Designing an antibody against a putative zinc-binding protein from Colwelliaceae

A largely helical surface that mixes greasy and charged side chains poses a chemical problem: burying the greasy ones pays, but stripping water from a charge costs energy unless a partner replaces it. This putative zinc-binding protein from Colwelliaceae presented such a site to an antibody Fv. All structures and binding effects described here came from computation, not measurement.

Target: MKNNKPLVFSCSGCSHLATMANDIALTLDSDGIAEMSCISWLMAASDEKIKAKCLGRKVILIEGCGDSCSQDCLIKAGVNIDAHFNISDLGFIARSASDGSLQENSIAMAHVYAELSRLGLSTT

Starting antibody: VH: EVQLVESGGGLVQPGGSLRLSCAASGFSINDYFMHWVRQAPGKGLEWVGWIFPKVGATNYADSVKGRFTISADTSKNTAYLQMNSLRAEDTAVYYCARLVSSLAIDDGGKFYLDYWGQGTLVTVSS VL: DIQMTQSPSSLSASVGDRVTITCRASQDVRKALAWYQQKPGKAPKLLIYSASTLQSGVPSRFSGSGSGTDFTLTISSLQPEDFATYYCQQSFGGSYTFGQGTKVEIK

This is the structural model for those sequences.
Amino acid sequence: MKNNKPLVFSCSGCSHLATMANDIALTLDSDGIAEMSCISWLMAASDEKIKAKCLGRKVILIEGCGDSCSQDCLIKAGVNIDAHFNISDLGFIARSASDGSLQENSIAMAHVYAELSRLGLSTT
Amino acid sequence: EVQLVESGGGLVQPGGSLRLSCAASGFSINDYFMHWVRQAPGKGLEWVGWIFPKVGATNYADSVKGRFTISADTSKNTAYLQMNSLRAEDTAVYYCARLVSSLAIDDGGKFYLDYWGQGTLVTVSS
Amino acid sequence: DIQMTQSPSSLSASVGDRVTITCRASQDVRKALAWYQQKPGKAPKLLIYSASTLQSGVPSRFSGSGSGTDFTLTISSLQPEDFATYYCQQSFGGSYTFGQGTKVEIK
Repeated sequence: MKNNKPLVFSCSGCSHLATMANDIALTLDSDGIAEMSCISWLMAASDEKIKAKCLGRKVILIEGCGDSCSQDCLIKAGVNIDAHFNISDLGFIARSASDGSLQENSIAMAHVYAELSRLGLSTT
Repeated sequence: EVQLVESGGGLVQPGGSLRLSCAASGFSINDYFMHWVRQAPGKGLEWVGWIFPKVGATNYADSVKGRFTISADTSKNTAYLQMNSLRAEDTAVYYCARLVSSLAIDDGGKFYLDYWGQGTLVTVSS
Repeated sequence: DIQMTQSPSSLSASVGDRVTITCRASQDVRKALAWYQQKPGKAPKLLIYSASTLQSGVPSRFSGSGSGTDFTLTISSLQPEDFATYYCQQSFGGSYTFGQGTKVEIK
């Protein structure tokens, strides 16, 4: 009730790209654009708790790899995804990006913010 | 209507510096990737770099990295290209352009430059 | 940087001819490819994005195909206004690279 912000979920993997996805989700939360929530909570919560948390809210998913494991978790939980980002679609190679990871984060962040603006989801 | 107007081109000696401006109207540059693209006389197009002003992110072609800096002043709705350590091969018409971007999940997204300015000439010669 | 190689570098053709221009990427860019037309003294104009999607207002005689590394622009029946230089451009990975261009001249 008191919060109509979108929910953002990030990939729970251990790859460098999953870390990027998590960093972007944290930044969206810190910037007041979205509230970050956890896939692990989603997998453990009752259907009633999930419905109550998601009621009336847009859902953003940021994934780091092409496997879409987190997408499957949200679908199984009955959660519709309004904005879905996969960082690997930008052409970054997992765990092979050495000194370019800060630049990769910056590029990925810009693309997420641009898409959220296009979708009308970047307003605080 | 969307409009982009470049300015600040001119003659400069090798090793010199020059700052180009791209004044935008009809949209906010804060919501778009703003690109610089150059074209040497009689040659093809060469991407220089972009800025996304909302987060301050930039990216550059290898040929200009370390010498060129792209910035923006959103209060003036203007992007800038600061060119340092200029070389003869930097002689070109410099265009600014707006990127339409969509991170659609099909096959790498949709990215294209929909509006271009008319360009400003930079000549680097001794 | 991903390199883009266009061929041919130039061609001569007559009105009504079918013209085919190719573009090859140094690595897989999926469908992140656009085609631009440029006439002398003017800024480039977008024709096609996402390899095959025609931009609004562009005549249907223009078509694009391909994905991955090999891409084609086709003009099915060349018109007098189509004599120009054509560029492909990849946009994969947050970097952008143009092909060298193909100049289409009247015979």

H: and L: mark the antibody's heavy and light chains, each numbered sequentially; unprefixed residues belong to the target. Each design modified the incumbent, the best design up to that point.

1. H:Leu103Arg/H:Phe111Trp altered CDR-H3, where the leucine touched Phe85, His111 and Glu115, and the phenylalanine touched His111. The variant was predicted to bind about as well as the incumbent and was dropped. Arginine gave up the leucine's contacts for a backbone hydrogen bond to Arg118, while tryptophan added Ala114. Gains and losses may have cancelled.

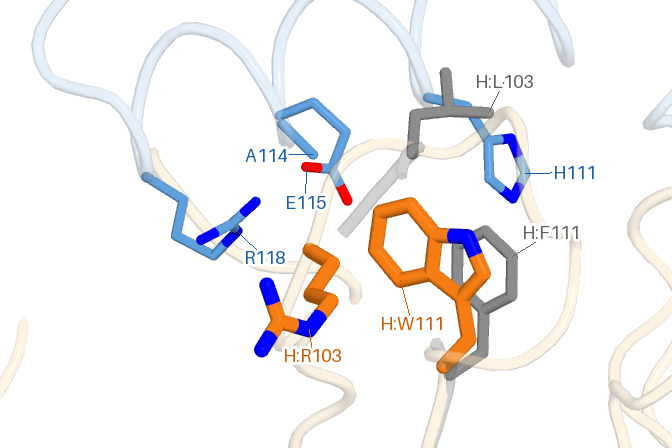
H:Leu103Arg/H:Phe111Trp near His111, Ala114, Glu115 and Arg118, with old side chains gray (overlaid on the new pose), new ones orange and target residues blue. Each close-up shows one of several predicted models, with close polar atoms joined by dashes; some don't hold up in repeat predictions, and the text doesn't count them.

2. H:Val55Phe/H:Asp107Thr replaced a CDR-H2 valine resting on Tyr113 and a CDR-H3 aspartate without steady contact. The pair improved predicted binding and was kept. The ring reached Met109, Ala110 and Tyr113, while threonine stayed clear of the target. Wider hydrophobic coverage of the helix was a plausible cause, though neither substitution was tested alone.

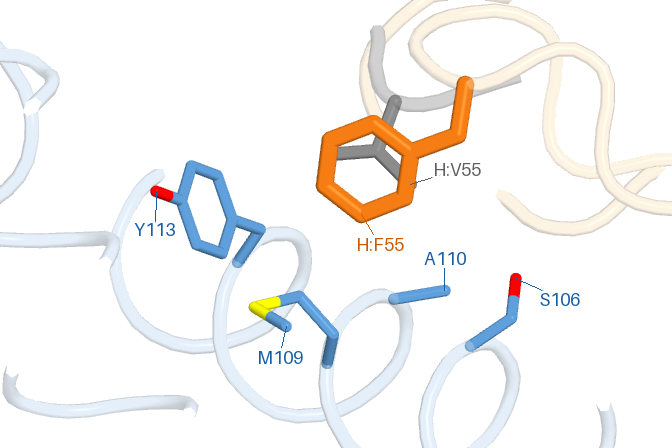
H:Val55Phe beside Met109, Ala110 and Tyr113.

3. H:Ser101Asp/H:Tyr112Lys changed two CDR-H3 residues. The serine hydrogen-bonded to His111 and, through backbone, to Arg118; the tyrosine had no lasting contact. The prediction flagged a large affinity loss. No reliable binding arrangement emerged, so either new charge could have been responsible.

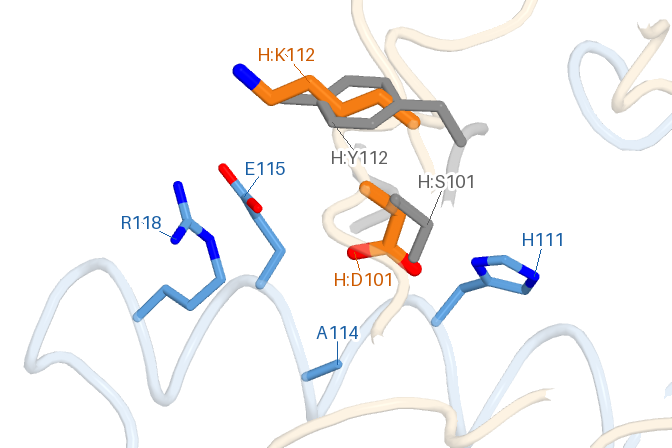
H:Ser101Asp/H:Tyr112Lys with His111, Glu115 and Arg118.

4. H:Phe33Tyr/H:Ala104Asn modified a CDR-H1 ring lying against Ala110 and His111, and a CDR-H3 alanine grazing His84, Phe85, Asp89 and Glu115. According to the prediction, the variant bound far worse than the incumbent. Its placement was uncertain; either larger, more polar side chain may have crowded the interface.

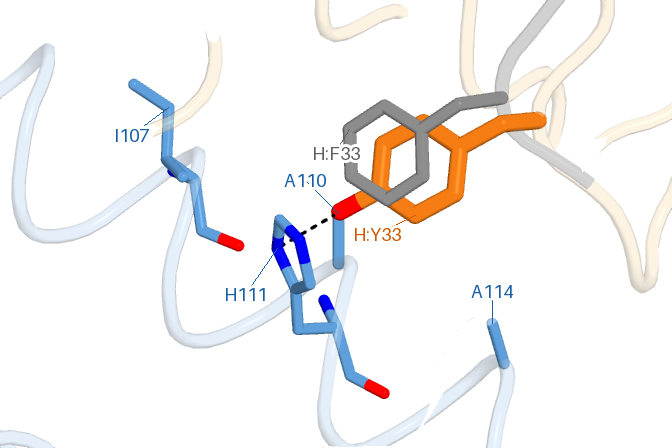
H:Phe33Tyr near Ile107, Ala110 and His111.

5. H:Phe111Arg/L:Ala32Leu replaced a ring touching Leu90 and His111, and a CDR-L1 alanine that made no regular contact. This binder was a much weaker predicted hit and could not be placed convincingly. Putting a charge against Leu90 seemed the likelier fault, but the pair could not establish that.

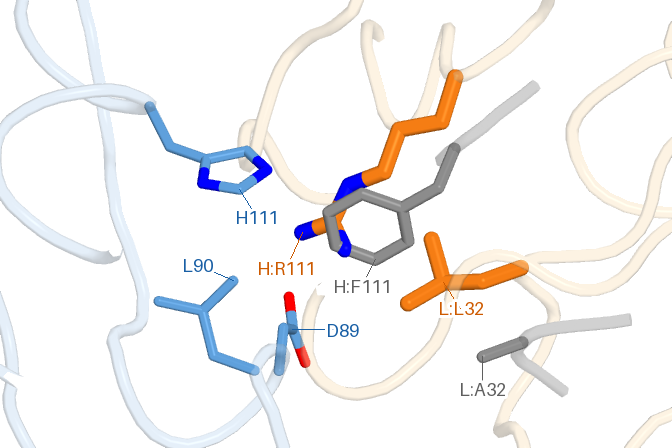
H:Phe111Arg/L:Ala32Leu with Asp89, Leu90 and His111.

6. H:Ser101Asp alone changed the serine bonded to His111 and Arg118. The variant was modelled as a far weaker binder, without a dependable pose. This substitution thus sufficed to explain design 3. A carboxylate probably could not replace the small hydroxyl so close to negatively charged Glu115.

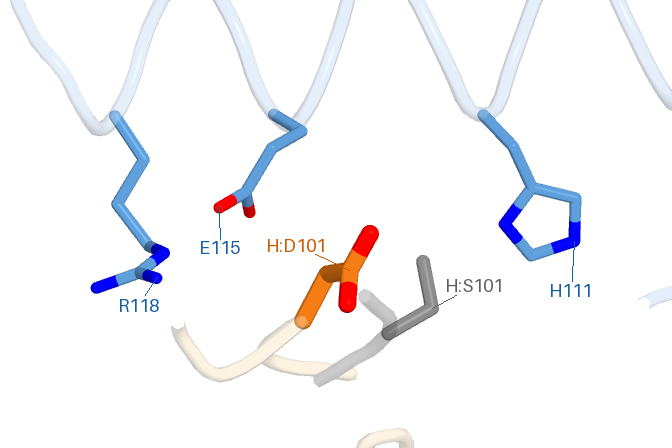
H:Ser101Asp among His111, Glu115 and Arg118.

7. H:Asp106Arg/L:Phe92Leu exchanged a CDR-H3 aspartate lacking steady contact and a CDR-L3 ring touching Leu90 and Gly91. Together they worsened predicted binding. Leucine retained both neighbours and arginine found no partner, so the contacts did not explain the loss.

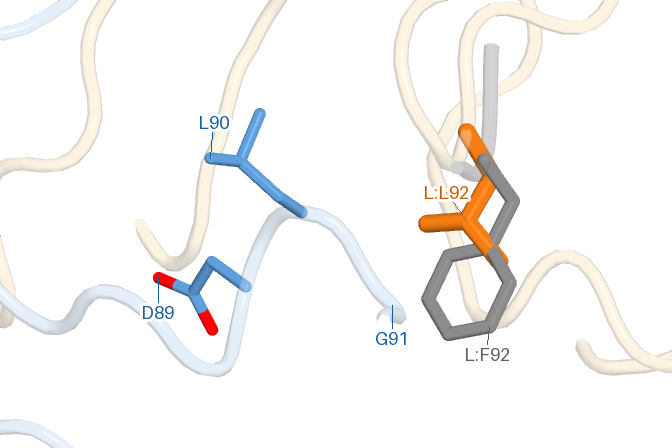
L:Phe92Leu beside Asp89, Leu90 and Gly91.

8. H:Tyr112Lys alone replaced the tyrosine that stood clear of the target. The prediction indicated an affinity gain, and this design became the incumbent. Lysine made no steady contact either, but H:Val100 now met Arg118, suggesting an indirect effect on loop shape. In design 3, its partner had apparently masked a useful substitution.

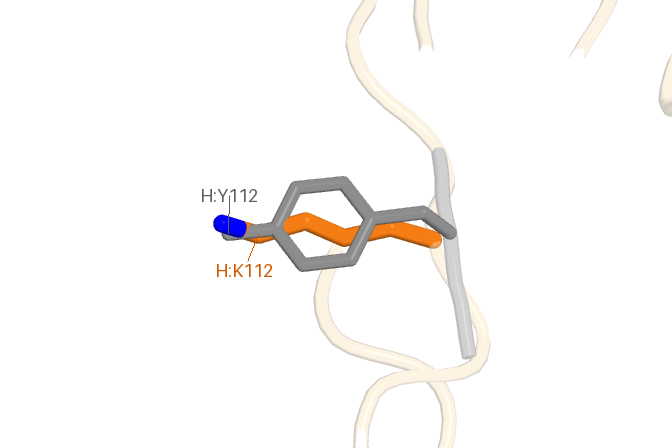
H:Tyr112Lys, with no target residue close enough to draw.

9. H:Ile105Val shortened a CDR-H3 residue that touched His84 and shared a backbone hydrogen bond with it. The variant was predicted to bind much like the incumbent and was not retained. Valine preserved those interactions and also touched Phe85 and Asn86. Backbone pairing with this target strand probably mattered more than one methyl group.

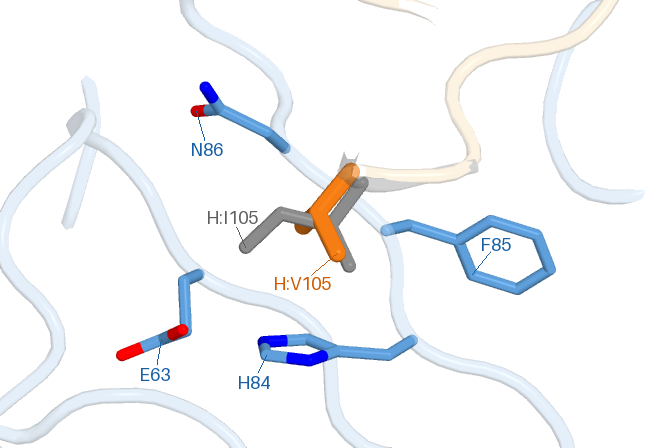
H:Ile105Val beside His84, Phe85 and Asn86.

10. H:Val100Gln/L:Phe92Gln put amides where valine met Arg118 and phenylalanine met Gly91. This binder was a comparable hit in the calculation, and the incumbent stayed. The heavy-chain glutamine only brushed Arg118, and the light-chain one skimmed Asp89, Leu90 and Gly91. Neither original contact appeared essential.

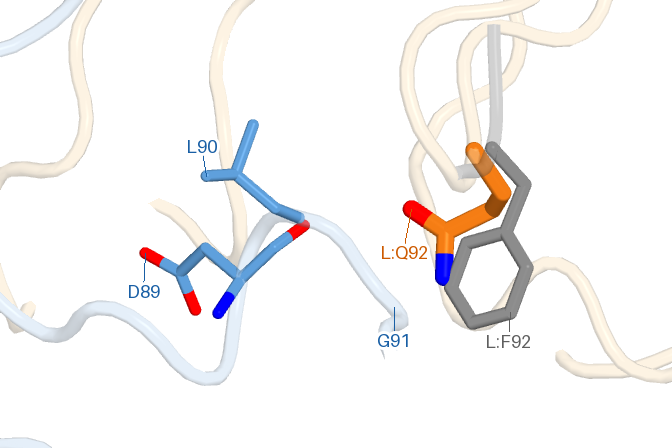
L:Phe92Gln near Asp89, Leu90 and Gly91.

11. H:Asp106Arg alone reversed the charge of a residue with no persistent target contact. The variant was a far weaker predicted binder. Arginine merely grazed Asp89, while H:Leu103 lost its contact with Asp89 and H:Ile105 its backbone bond to His84. The aspartate may have supported the loop's shape, which would also fit design 7.

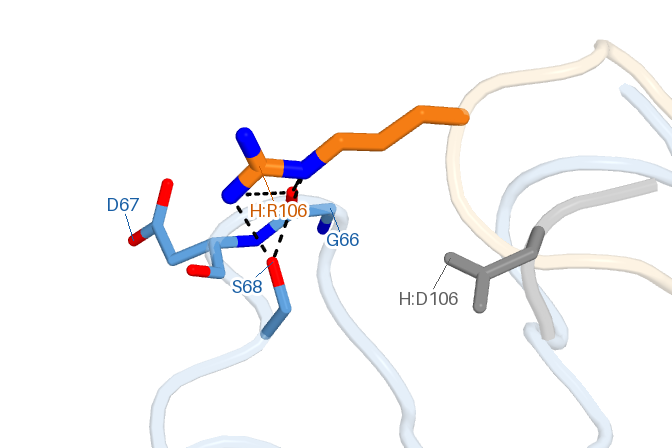
H:Asp106Arg near Gly66, Asp67 and Ser68, with the old binder overlaid on the new pose.

12. H:Phe33Asp/H:Phe55Ile removed two rings, the first contacting Ala110 and His111, the second Met109, Ala110 and Tyr113. The pair made computed binding far worse, and no trustworthy complex resulted. Burying a carboxylate against the helix was probably costly, although the smaller isoleucine could have contributed.

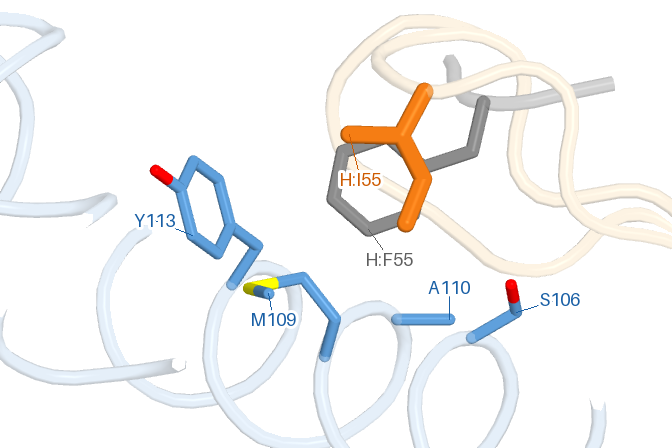
H:Phe55Ile beside Met109, Ala110 and Tyr113.

13. H:Phe33Ile/L:Phe92Leu substituted aliphatic side chains for the rings on Ala110 and His111 and on Gly91, respectively. The prediction pointed to an affinity loss. Both kept their neighbours, and leucine added Leu90. However, H:Ser101 and H:Leu103 lost His111, which instead met H:Trp50 and L:Tyr96. The H:Phe33 ring may have organized the packing around that histidine.

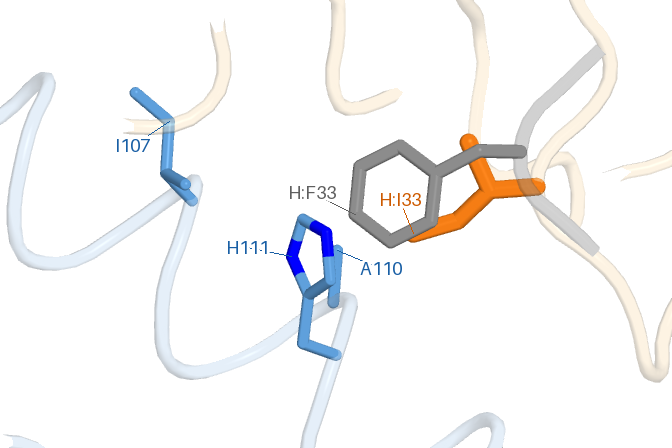
H:Phe33Ile near Ile107, Ala110 and His111.

14. H:Ser102Met/H:Leu103Asp changed a CDR-H3 serine hydrogen-bonded to Glu115 and a leucine nestled among Phe85, Asp89, Leu90 and His111. According to the prediction, the variant bound far worse, with no credible pose. Methionine lacked the hydroxyl, and aspartate brought negative charge toward Asp89 and Glu115; either could have done the damage.

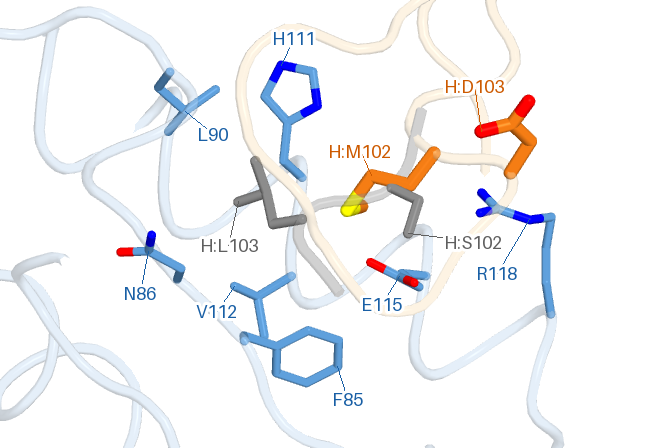
H:Ser102Met/H:Leu103Asp, overlaid on the earlier design's pose, near Phe85, Leu90, His111 and Glu115.

15. H:Ser102Glu/L:Phe92Arg placed charges where serine bonded to Glu115 and phenylalanine touched Gly91. This binder was a much weaker modelled hit. Glutamate formed a salt bridge with Arg118, and arginine bonded to the Gly91 backbone and reached Ile93. Yet the Glu115 bond disappeared, and H:Tyr32, H:Val100 and H:Ser101 all lost Arg118. The new bridge may have cost more than it supplied.

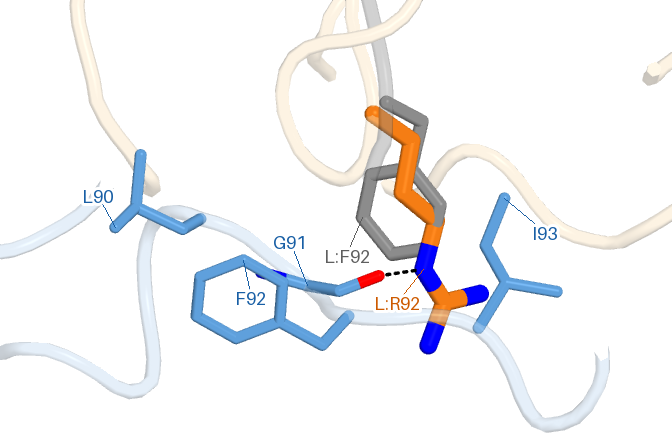
L:Phe92Arg beside Leu90, Gly91 and Ile93.

16. L:Ala32Leu/L:Phe92Leu replaced the alanine that lacked steady contact and the ring on Gly91. The variant was predicted to be a stronger binder and became the incumbent. L:Leu32 brushed Asp89 and Leu90, while L:Leu92 touched Gly91 and Ile93. Together they may have fitted this greasy stretch better. Both had appeared in losing designs, which cast further suspicion on their earlier partners.

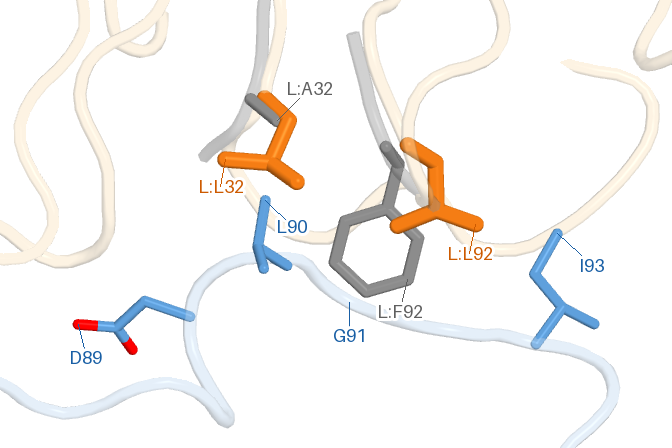
L:Ala32Leu/L:Phe92Leu with Asp89, Leu90, Gly91 and Ile93.

17. H:Ser101Asp/L:Leu32Asn changed the serine bonded to His111 and Arg118, and the leucine skimming Asp89 and Leu90. The pair sharply reduced predicted binding and left the pose unresolved. The aspartate had been damaging alone, so little could be learned about the asparagine.

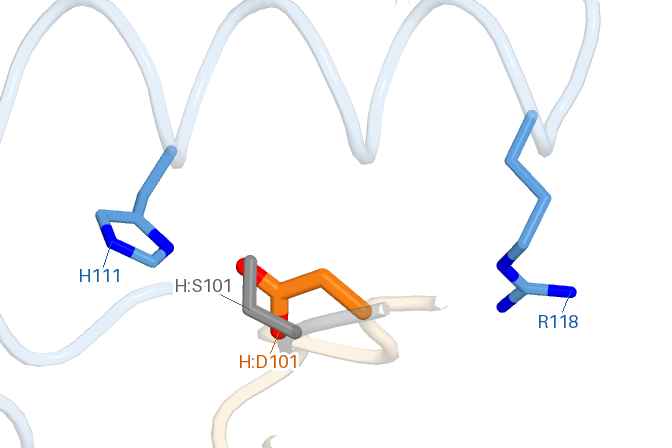
H:Ser101Asp beside His111 and Arg118.

Design 16 was the best overall, carrying H:Val55Phe/H:Asp107Thr/H:Tyr112Lys/L:Ala32Leu/L:Phe92Leu. Its interface was confidently modelled, and its predicted binding far exceeded that of the starting antibody.

Final antibody: VH: EVQLVESGGGLVQPGGSLRLSCAASGFSINDYFMHWVRQAPGKGLEWVGWIFPKFGATNYADSVKGRFTISADTSKNTAYLQMNSLRAEDTAVYYCARLVSSLAIDTGGKFKLDYWGQGTLVTVSS VL: DIQMTQSPSSLSASVGDRVTITCRASQDVRKLLAWYQQKPGKAPKLLIYSASTLQSGVPSRFSGSGSGTDFTLTISSLQPEDFATYYCQQSLGGSYTFGQGTKVEIK

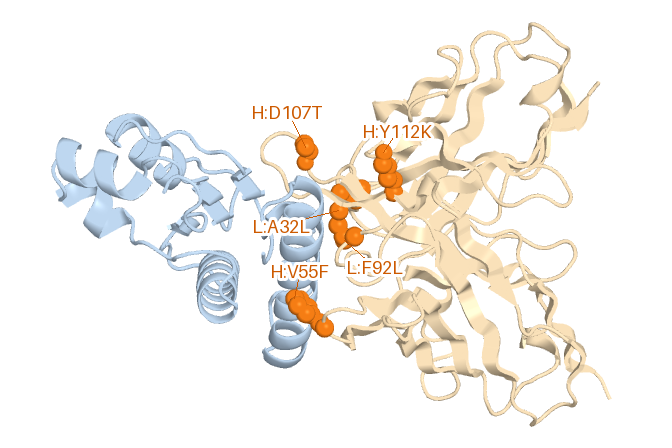
The final complex, with the target pale blue, the antibody pale orange and side chains that differ from the start as orange spheres.

The predictions favored aromatic cover for the target helix from Ile107 to Ala114, supplied by H:Phe33, H:Trp50, H:Phe52 and H:Phe55. For His111 and Glu115 they favored small hydroxyls at H:101 and H:102, with hydrophobic H:Leu103 and H:Phe111 against Leu90 and His111. Backbone hydrogen bonds held His84 and Asn86, with isoleucine or valine serving at H:105. On the light chain, the favored design paired L:Arg30 with Asp89 and set leucines at L:32 and L:92 along the stretch from Asp89 to Ile93. Away from direct contact, lysine was preferred to tyrosine at H:112.

The clearest substitutions to avoid were H:Ser101Asp and H:Asp106Arg, each predicted to be harmful alone. Replacing H:Phe33, introducing acids at H:102 or H:103, and placing arginine at H:111 also fared badly, though each was tested only in combination. Overall, the predictions favored extending hydrophobic contact while preserving the hydrogen bonds of CDR-H3.